# Mutating a nanobody against a DUF7668 domain-containing protein

Target, a DUF7668 domain-containing protein from unclassified Ruminococcus: MTEQEAKDLAEPIIKEIVNCMADRRYDLIPDSIGFQAEGITIEDFKEWAEDYLTDNELSHYDRYGVPIDFQPQYDKSLYHQFWVDFDKSGTSFEACYDLSTDGKLNDLTLITEFVLHEDGIKVYIVDLHVM

Starting nanobody, numbered sequentially: QVQLVESGGGLVQAGGSLRLSCAASRRSVGIKGMAWFRQAPGKEREFVAKISVKSGATTYGDSVKGRFTISRDNAEYLVYLQMDSLKPEDTAVYYCAAILKRTTSVAPESFHYWGQGTQVTVSS

The two are predicted to dock like this:
Amino acid sequence: MTEQEAKDLAEPIIKEIVNCMADRRYDLIPDSIGFQAEGITIEDFKEWAEDYLTDNELSHYDRYGVPIDFQPQYDKSLYHQFWVDFDKSGTSFEACYDLSTDGKLNDLTLITEFVLHEDGIKVYIVDLHVM
Amino acid sequence: QVQLVESGGGLVQAGGSLRLSCAASRRSVGIKGMAWFRQAPGKEREFVAKISVKSGATTYGDSVKGRFTISRDNAEYLVYLQMDSLKPEDTAVYYCAAILKRTTSVAPESFHYWGQGTQVTVSS
Repeated sequence: MTEQEAKDLAEPIIKEIVNCMADRRYDLIPDSIGFQAEGITIEDFKEWAEDYLTDNELSHYDRYGVPIDFQPQYDKSLYHQFWVDFDKSGTSFEACYDLSTDGKLNDLTLITEFVLHEDGIKVYIVDLHVM
Repeated sequence: QVQLVESGGGLVQAGGSLRLSCAASRRSVGIKGMAWFRQAPGKEREFVAKISVKSGATTYGDSVKGRFTISRDNAEYLVYLQMDSLKPEDTAVYYCAAILKRTTSVAPESFHYWGQGTQVTVSS
């Protein structure tokens, strides 16, 4: 799988998660998306996301694609809001998206993992990473 | 994914001191607490100490209370275990662990991330 193929596969899923965060509709994140850590639920993820906003005196997350001038980039040496990192075995990749508020990137990144199987792809929310 | 890396283990004489460190590979908003556990050969993993990330509140296992101190560096996302007045019974592999939920539990099953461990050996 090429980097572009991985990004094309991940983008609609990342967009859906980010837009659910922006709309504060965590309940609309599809049940098919799991959590990498055992026993973690959507309520835990909501708590992580909302605690970050409170702790940093931020009111909301912007929808996917904000700031509007950013385009997905494949070259990690250039700043980009959305990128993928393959594991060494080639059986999974992380898809990472930098979140923003009021058109400005905050220091929080959504980390997801895509695990490739013969019969499909399983997606997991991994982390909200502070830069 | 988040990895925890322990350091500072080694060989020390009884009555001596060591300081263990634990570094997370990634700063995760989900980490609510960090802890140290230990496991001697042939024994179950034993709780040593836990610190809450937000409040800084600490909890200690009975066998180490008064001798060990858990602390963290808020700016560095590092957790330490200062071990004083070491005894041969403290010999074990020491593991760093992280929990992703707010809880008072110290059961190993409640922890979501684990390090590979660092050996501490206390000689007579």

All structures and binding effects here are computed predictions that would need confirming by experiment.

## Tyrosine at 27, arginine at 54

Tyrosine in place of the nanobody's Arg27, with arginine in place of Lys54, was predicted to diminish binding relative to the starting reference. In CDR1, Tyr27 kept the contacts with target His129 and Val130 but lost the hydrogen bond to the Met131 backbone. In CDR2, Arg54 retained the salt bridge to target Asp55 and added one to Asp51, apparently without compensating.

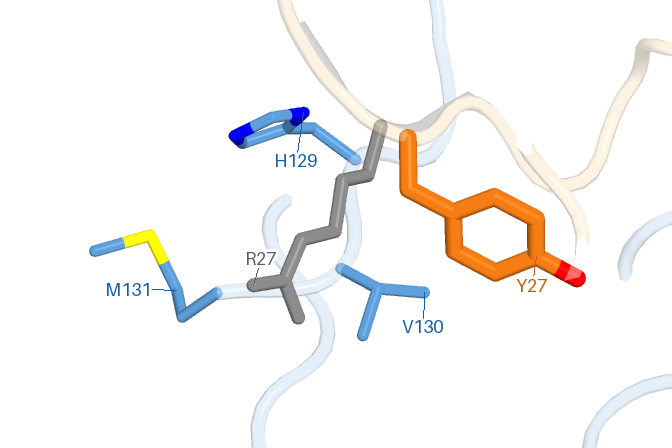
Tyrosine (orange) in place of Arg27 (gray), with target His129, Val130 and Met131 (blue). Here and below, any dashes link polar atoms that lie close in one sampled model; a bond that most other predictions lack is treated as absent in the text.

## Lysine at 26, leucine at 30

With lysine in place of Arg26 and leucine in place of Gly30, both in CDR1, the mutant was expected to be a much weaker binder. Arg26 had formed a salt bridge with target Glu94 and rested against His129, while Gly30 only grazed Trp48. No reliable complex emerged, so crowding by leucine is only a possible explanation.

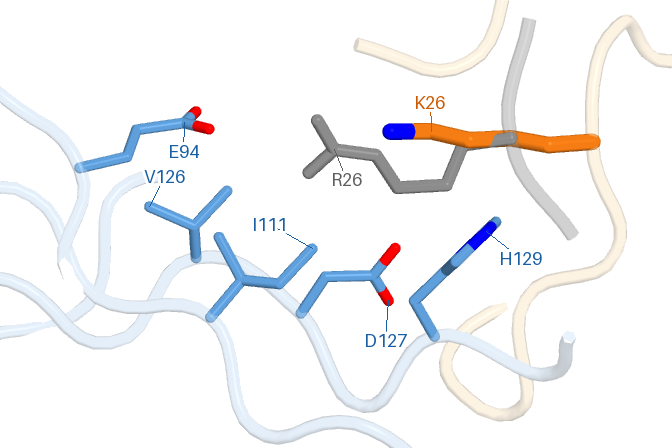
Lysine in place of Arg26, with target Glu94, Asp127 and His129.

## Threonine at 29, tryptophan at 100

A sharp drop in binding was predicted for threonine in place of Val29 plus tryptophan in place of CDR3's Leu100. Val29 had nestled among target Trp48, Tyr52 and Leu128, and Leu100 against Ile40 and Trp48. The mutant's placement was uncertain, but a hydroxyl and a bulky ring could each disturb this hydrophobic patch.

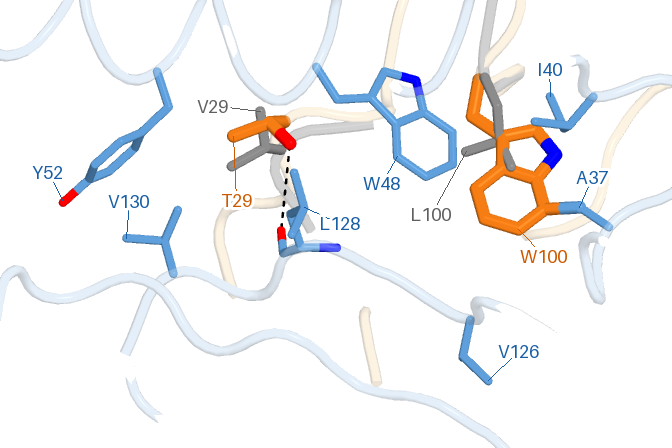
Threonine in place of Val29 and tryptophan in place of Leu100, with target Ile40, Trp48, Tyr52 and Leu128.

## Serine at 30, arginine at 32

Serine in place of Gly30 and arginine in place of Lys32 were together predicted to boost binding, and this mutant became the reference. Ser30 leaned against target Trp48 and hydrogen-bonded to Asp127. Arg32 preserved lysine's salt bridge to Asp51 while also lying against Trp48, as suits a flat guanidinium group. Nanobody Val29 additionally reached target Leu108, although Leu100 and His112 lost packing. Better coverage of Trp48 by CDR1 plausibly contributed.

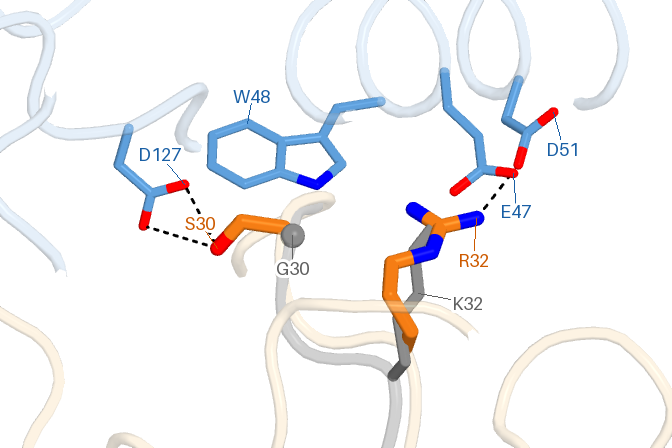
Serine in place of Gly30 and arginine in place of Lys32, with target Trp48, Asp51 and Asp127.

## Tyrosine at 27, methionine at 100

The mutant with tyrosine in place of Arg27 and methionine in place of Leu100 was expected to be a weaker binder than the new reference. Met100 kept leucine's backbone hydrogen bond to target Trp48 and added packing with Ala37 and Trp48. However, Tyr27 held target Val130 only through the backbone, and nanobody Lys101 slipped off target Ile40. Those losses may have outweighed the gains.

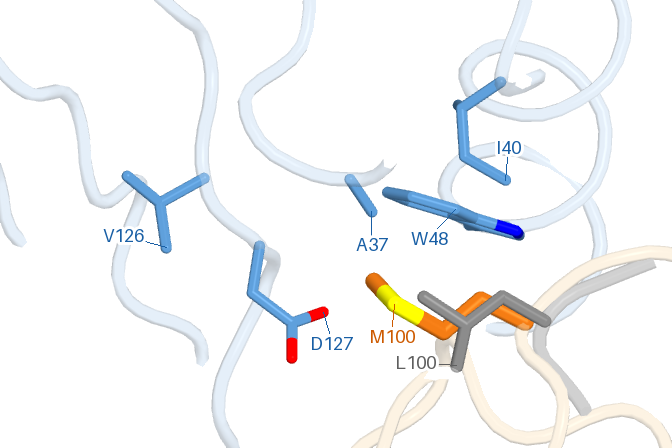
Methionine in place of Leu100, with target Ala37, Ile40 and Trp48.

## Aspartate at 28, isoleucine at 100

Aspartate in place of Ser28, combined with isoleucine in place of Leu100, was predicted to diminish binding greatly. The complex could not be modelled with confidence. Ser28 had hydrogen-bonded to target Asp127, which an aspartate would probably repel, and isoleucine's branching near the main chain might disturb the backbone bond to target Trp48.

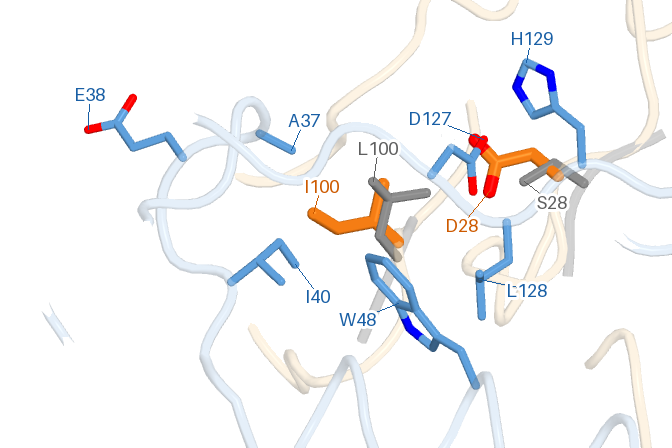
Aspartate in place of Ser28 and isoleucine in place of Leu100, laid onto the reference's pose, with target Ile40, Trp48 and Asp127.

## Leucine at 29, tyrosine at 101

Leucine in place of Val29 and tyrosine in place of Lys101 gave what was expected to be a far weaker binder. Leu29 kept valine's contacts and extended to target Val130. In CDR3, Tyr101 still touched target Ile40 but gave up the salt bridge to Asp44 and the hydrogen bond to the Gly39 backbone. Nanobody Leu100 also lost its bond to target Trp48. Removing a positive charge from this acidic surface is a likely cause, though leucine was not tested alone.

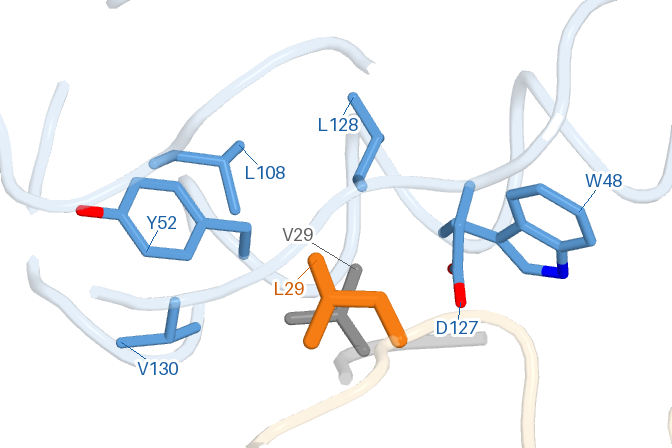
Leucine in place of Val29, with target Trp48, Tyr52, Leu108, Leu128 and Val130.

## Isoleucine at 28, arginine at 100

Isoleucine in place of Ser28, alongside arginine in place of Leu100, was predicted to diminish binding substantially. Lacking a hydroxyl, Ile28 lost the hydrogen bond to target Asp127. Arg100 formed a salt bridge with that aspartate, bonded to the Val126 backbone and lay against Trp48. Meanwhile, nanobody Val29 lost its packing with target Trp48, and Lys101 with Ile40 and Asp44. The new polar contacts seem to have come at the expense of close fit.

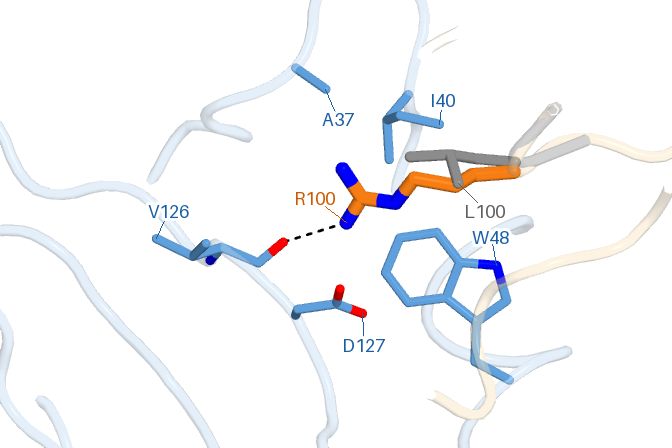
Arginine in place of Leu100, with target Trp48, Val126 and Asp127.

## Threonine at 28, tyrosine at 32

Threonine in place of Ser28 and tyrosine in place of Arg32 yielded an expected stronger binder, which became the reference. Thr28 kept the hydrogen bond to target Asp127 and added one to the Leu128 backbone. Tyr32 gave up the salt bridge but spread across the target helix at Glu47, Trp48 and Asp51, hydrogen-bonding to Asp51 and the Glu47 backbone. Nanobody Arg26 also gained a hydrogen bond to target His129. Both new side chains pair a hydroxyl with nonpolar surface, which may suit this mixed site.

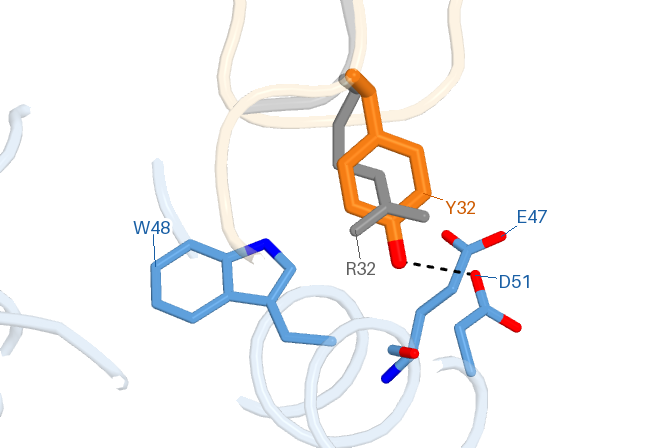
Tyrosine in place of Arg32, with target Glu47, Trp48 and Asp51.

## Tryptophan at 27 and 100

Tryptophan in place of both Arg27 and Leu100 was predicted to diminish binding severely. In the reference, Arg27 lay along target Val130, while Leu100 touched Ile40 and bonded through its backbone to Trp48. The large rings may not have fitted, but no dependable arrangement was found to show this.

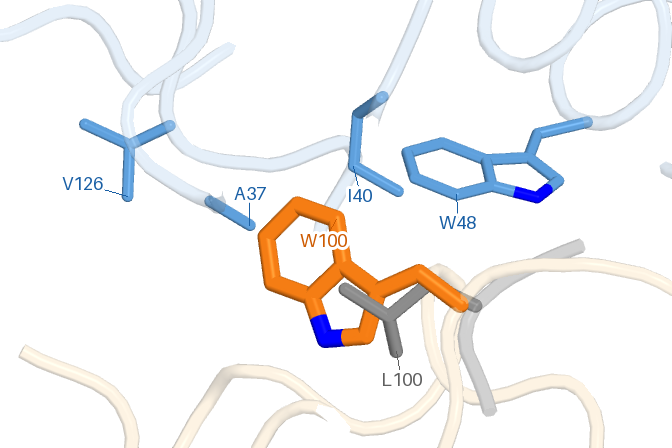
Tryptophan in place of Leu100, with target Ala37, Ile40 and Trp48.

## Phenylalanine at 32, glycine at 100

A much weaker binder was expected from phenylalanine in place of Tyr32 with glycine in place of Leu100. Its position on the target was unresolved. Phenylalanine lacks the hydroxyl that tyrosine could offer target Asp51, while glycine removes the side chain that met Ile40 and may loosen CDR3.

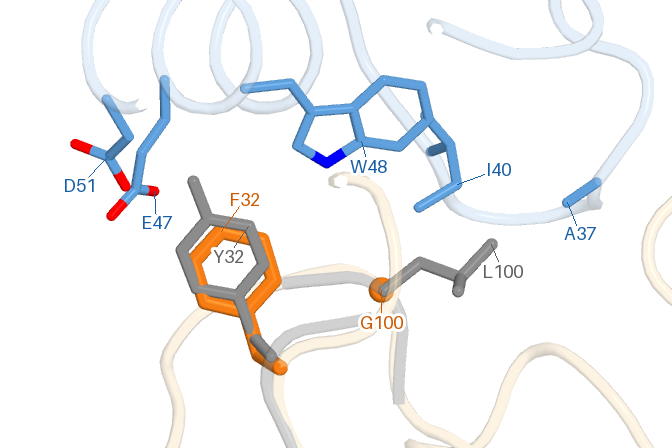
Phenylalanine in place of Tyr32 and glycine in place of Leu100, with target Ile40, Glu47, Trp48 and Asp51.

## Phenylalanine at 100, glycine at 102

Phenylalanine in place of Leu100 and glycine in place of Arg102 were predicted to diminish binding steeply, and gave no trustworthy complex. Arg102 had linked CDR3 to target Glu47 and Asp51 through salt bridges that glycine cannot make. The ring at 100 may have added a poor fit beside target Ile40.

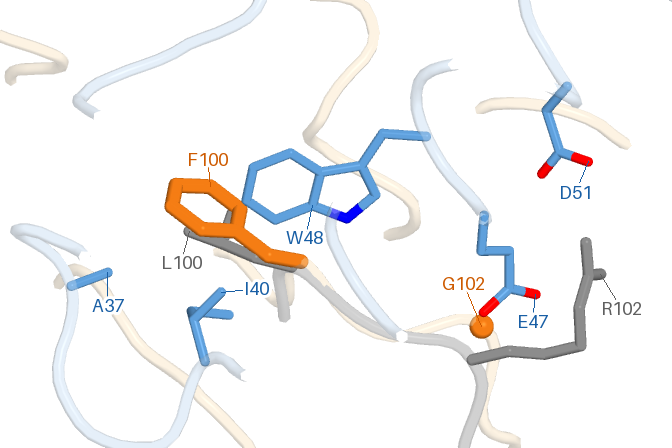
Phenylalanine in place of Leu100 and glycine in place of Arg102, with target Ile40, Glu47 and Asp51.

## Phenylalanine at 28, serine at 102

Carrying phenylalanine in place of Thr28 and serine in place of Arg102, this mutant was expected to be a far weaker binder. Phe28 traded threonine's hydrogen bonds for packing against target Ile111, Val126, Asp127 and His129. Ser102 scarcely reached target Glu47, and the salt bridges disappeared. Nanobody Val29 also lost contact with target Tyr52. The added nonpolar surface apparently could not replace the polar anchors.

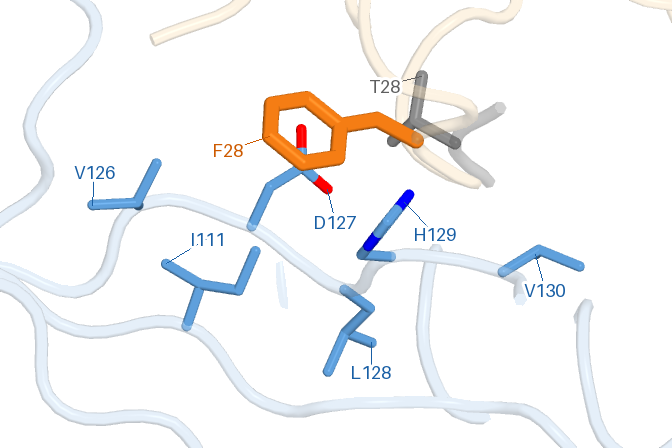
Phenylalanine in place of Thr28, with target Ile111, Val126, Asp127 and His129.

## Tyrosine at 27 and 30

Tyrosine in place of both Arg27 and Ser30 was predicted to diminish binding heavily, leaving the binding geometry in doubt. Mutants with Tyr27 had still docked before, which casts suspicion on Tyr30. Serine had fitted against target Trp48 while bonding to Asp127, and a ring may be too large there, as leucine may have been.

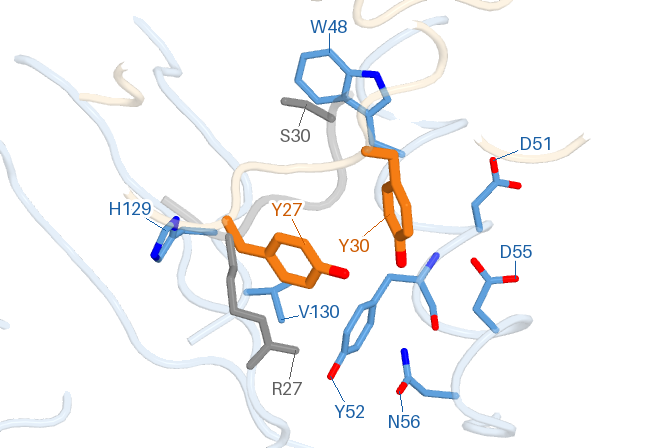
Tyrosine in place of Ser30 and Arg27, with target Trp48, Tyr52, His129 and Val130.

## Aspartate at 52, arginine at 113

Aspartate in place of Ser52, with arginine in place of Tyr113, was predicted to boost binding, and both mutations were kept. In CDR3, Tyr113 had only brushed target Asp127, whereas Arg113 hydrogen-bonded to Gln36. Nanobody Lys101 also regained its packing with target Ile40. Position 52 in CDR2 made no lasting target contact before or after, so the contacts do not explain any part it played.

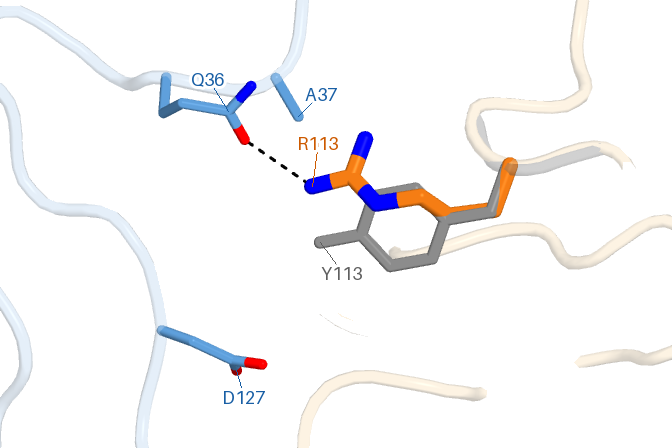
Arginine in place of Tyr113, with target Gln36, Ala37 and Asp127.

## The resulting nanobody

The best design carried Thr28, Ser30, Tyr32, Asp52 and Arg113. Its interface was modelled confidently, and it was expected to be a much stronger binder than the starting nanobody.

Its sequence: QVQLVESGGGLVQAGGSLRLSCAASRRTVSIYGMAWFRQAPGKEREFVAKIDVKSGATTYGDSVKGRFTISRDNAEYLVYLQMDSLKPEDTAVYYCAAILKRTTSVAPESFHRWGQGTQVTVSS

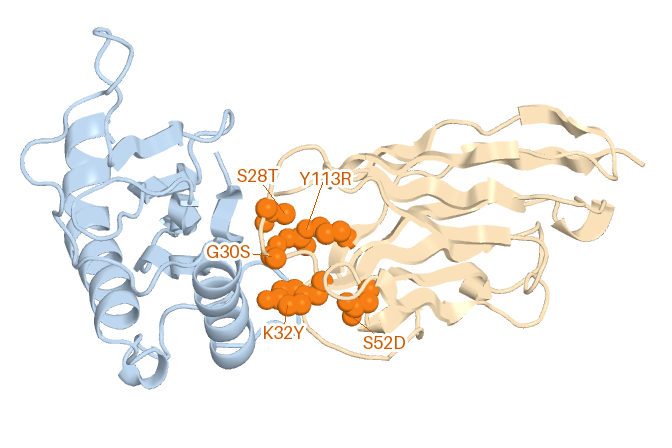
The whole final complex, with the target pale blue, the nanobody pale orange and the changed side chains as orange spheres.

## What this target wants from a binder

The predictions favored a CDR1 that bonded backbone to backbone with target Leu128 and Val130, keeping Arg27 against Val130 and the compact, hydrophobic Val29 among Trp48, Tyr52, Leu108 and Leu128. They favored small hydroxyl side chains at nanobody positions 28 and 30, facing target Asp127, and tyrosine at 32, against the Trp48 helix.

On the acidic helix, the preferred designs kept nanobody Lys101 paired with target Asp44, Arg102 with Glu47 and Asp51, and Lys54 with Asp55. Nanobody Leu100 sat beside target Ile40, and Arg113 reached Gln36.

The predictions disfavored mutants with aromatics at 27, acidic or hydrophobic residues at 28, bulk at 30, any tested replacement of Leu100, or loss of charge at 101 or 102. Because mutations always came in pairs, each single-position preference remains an inference.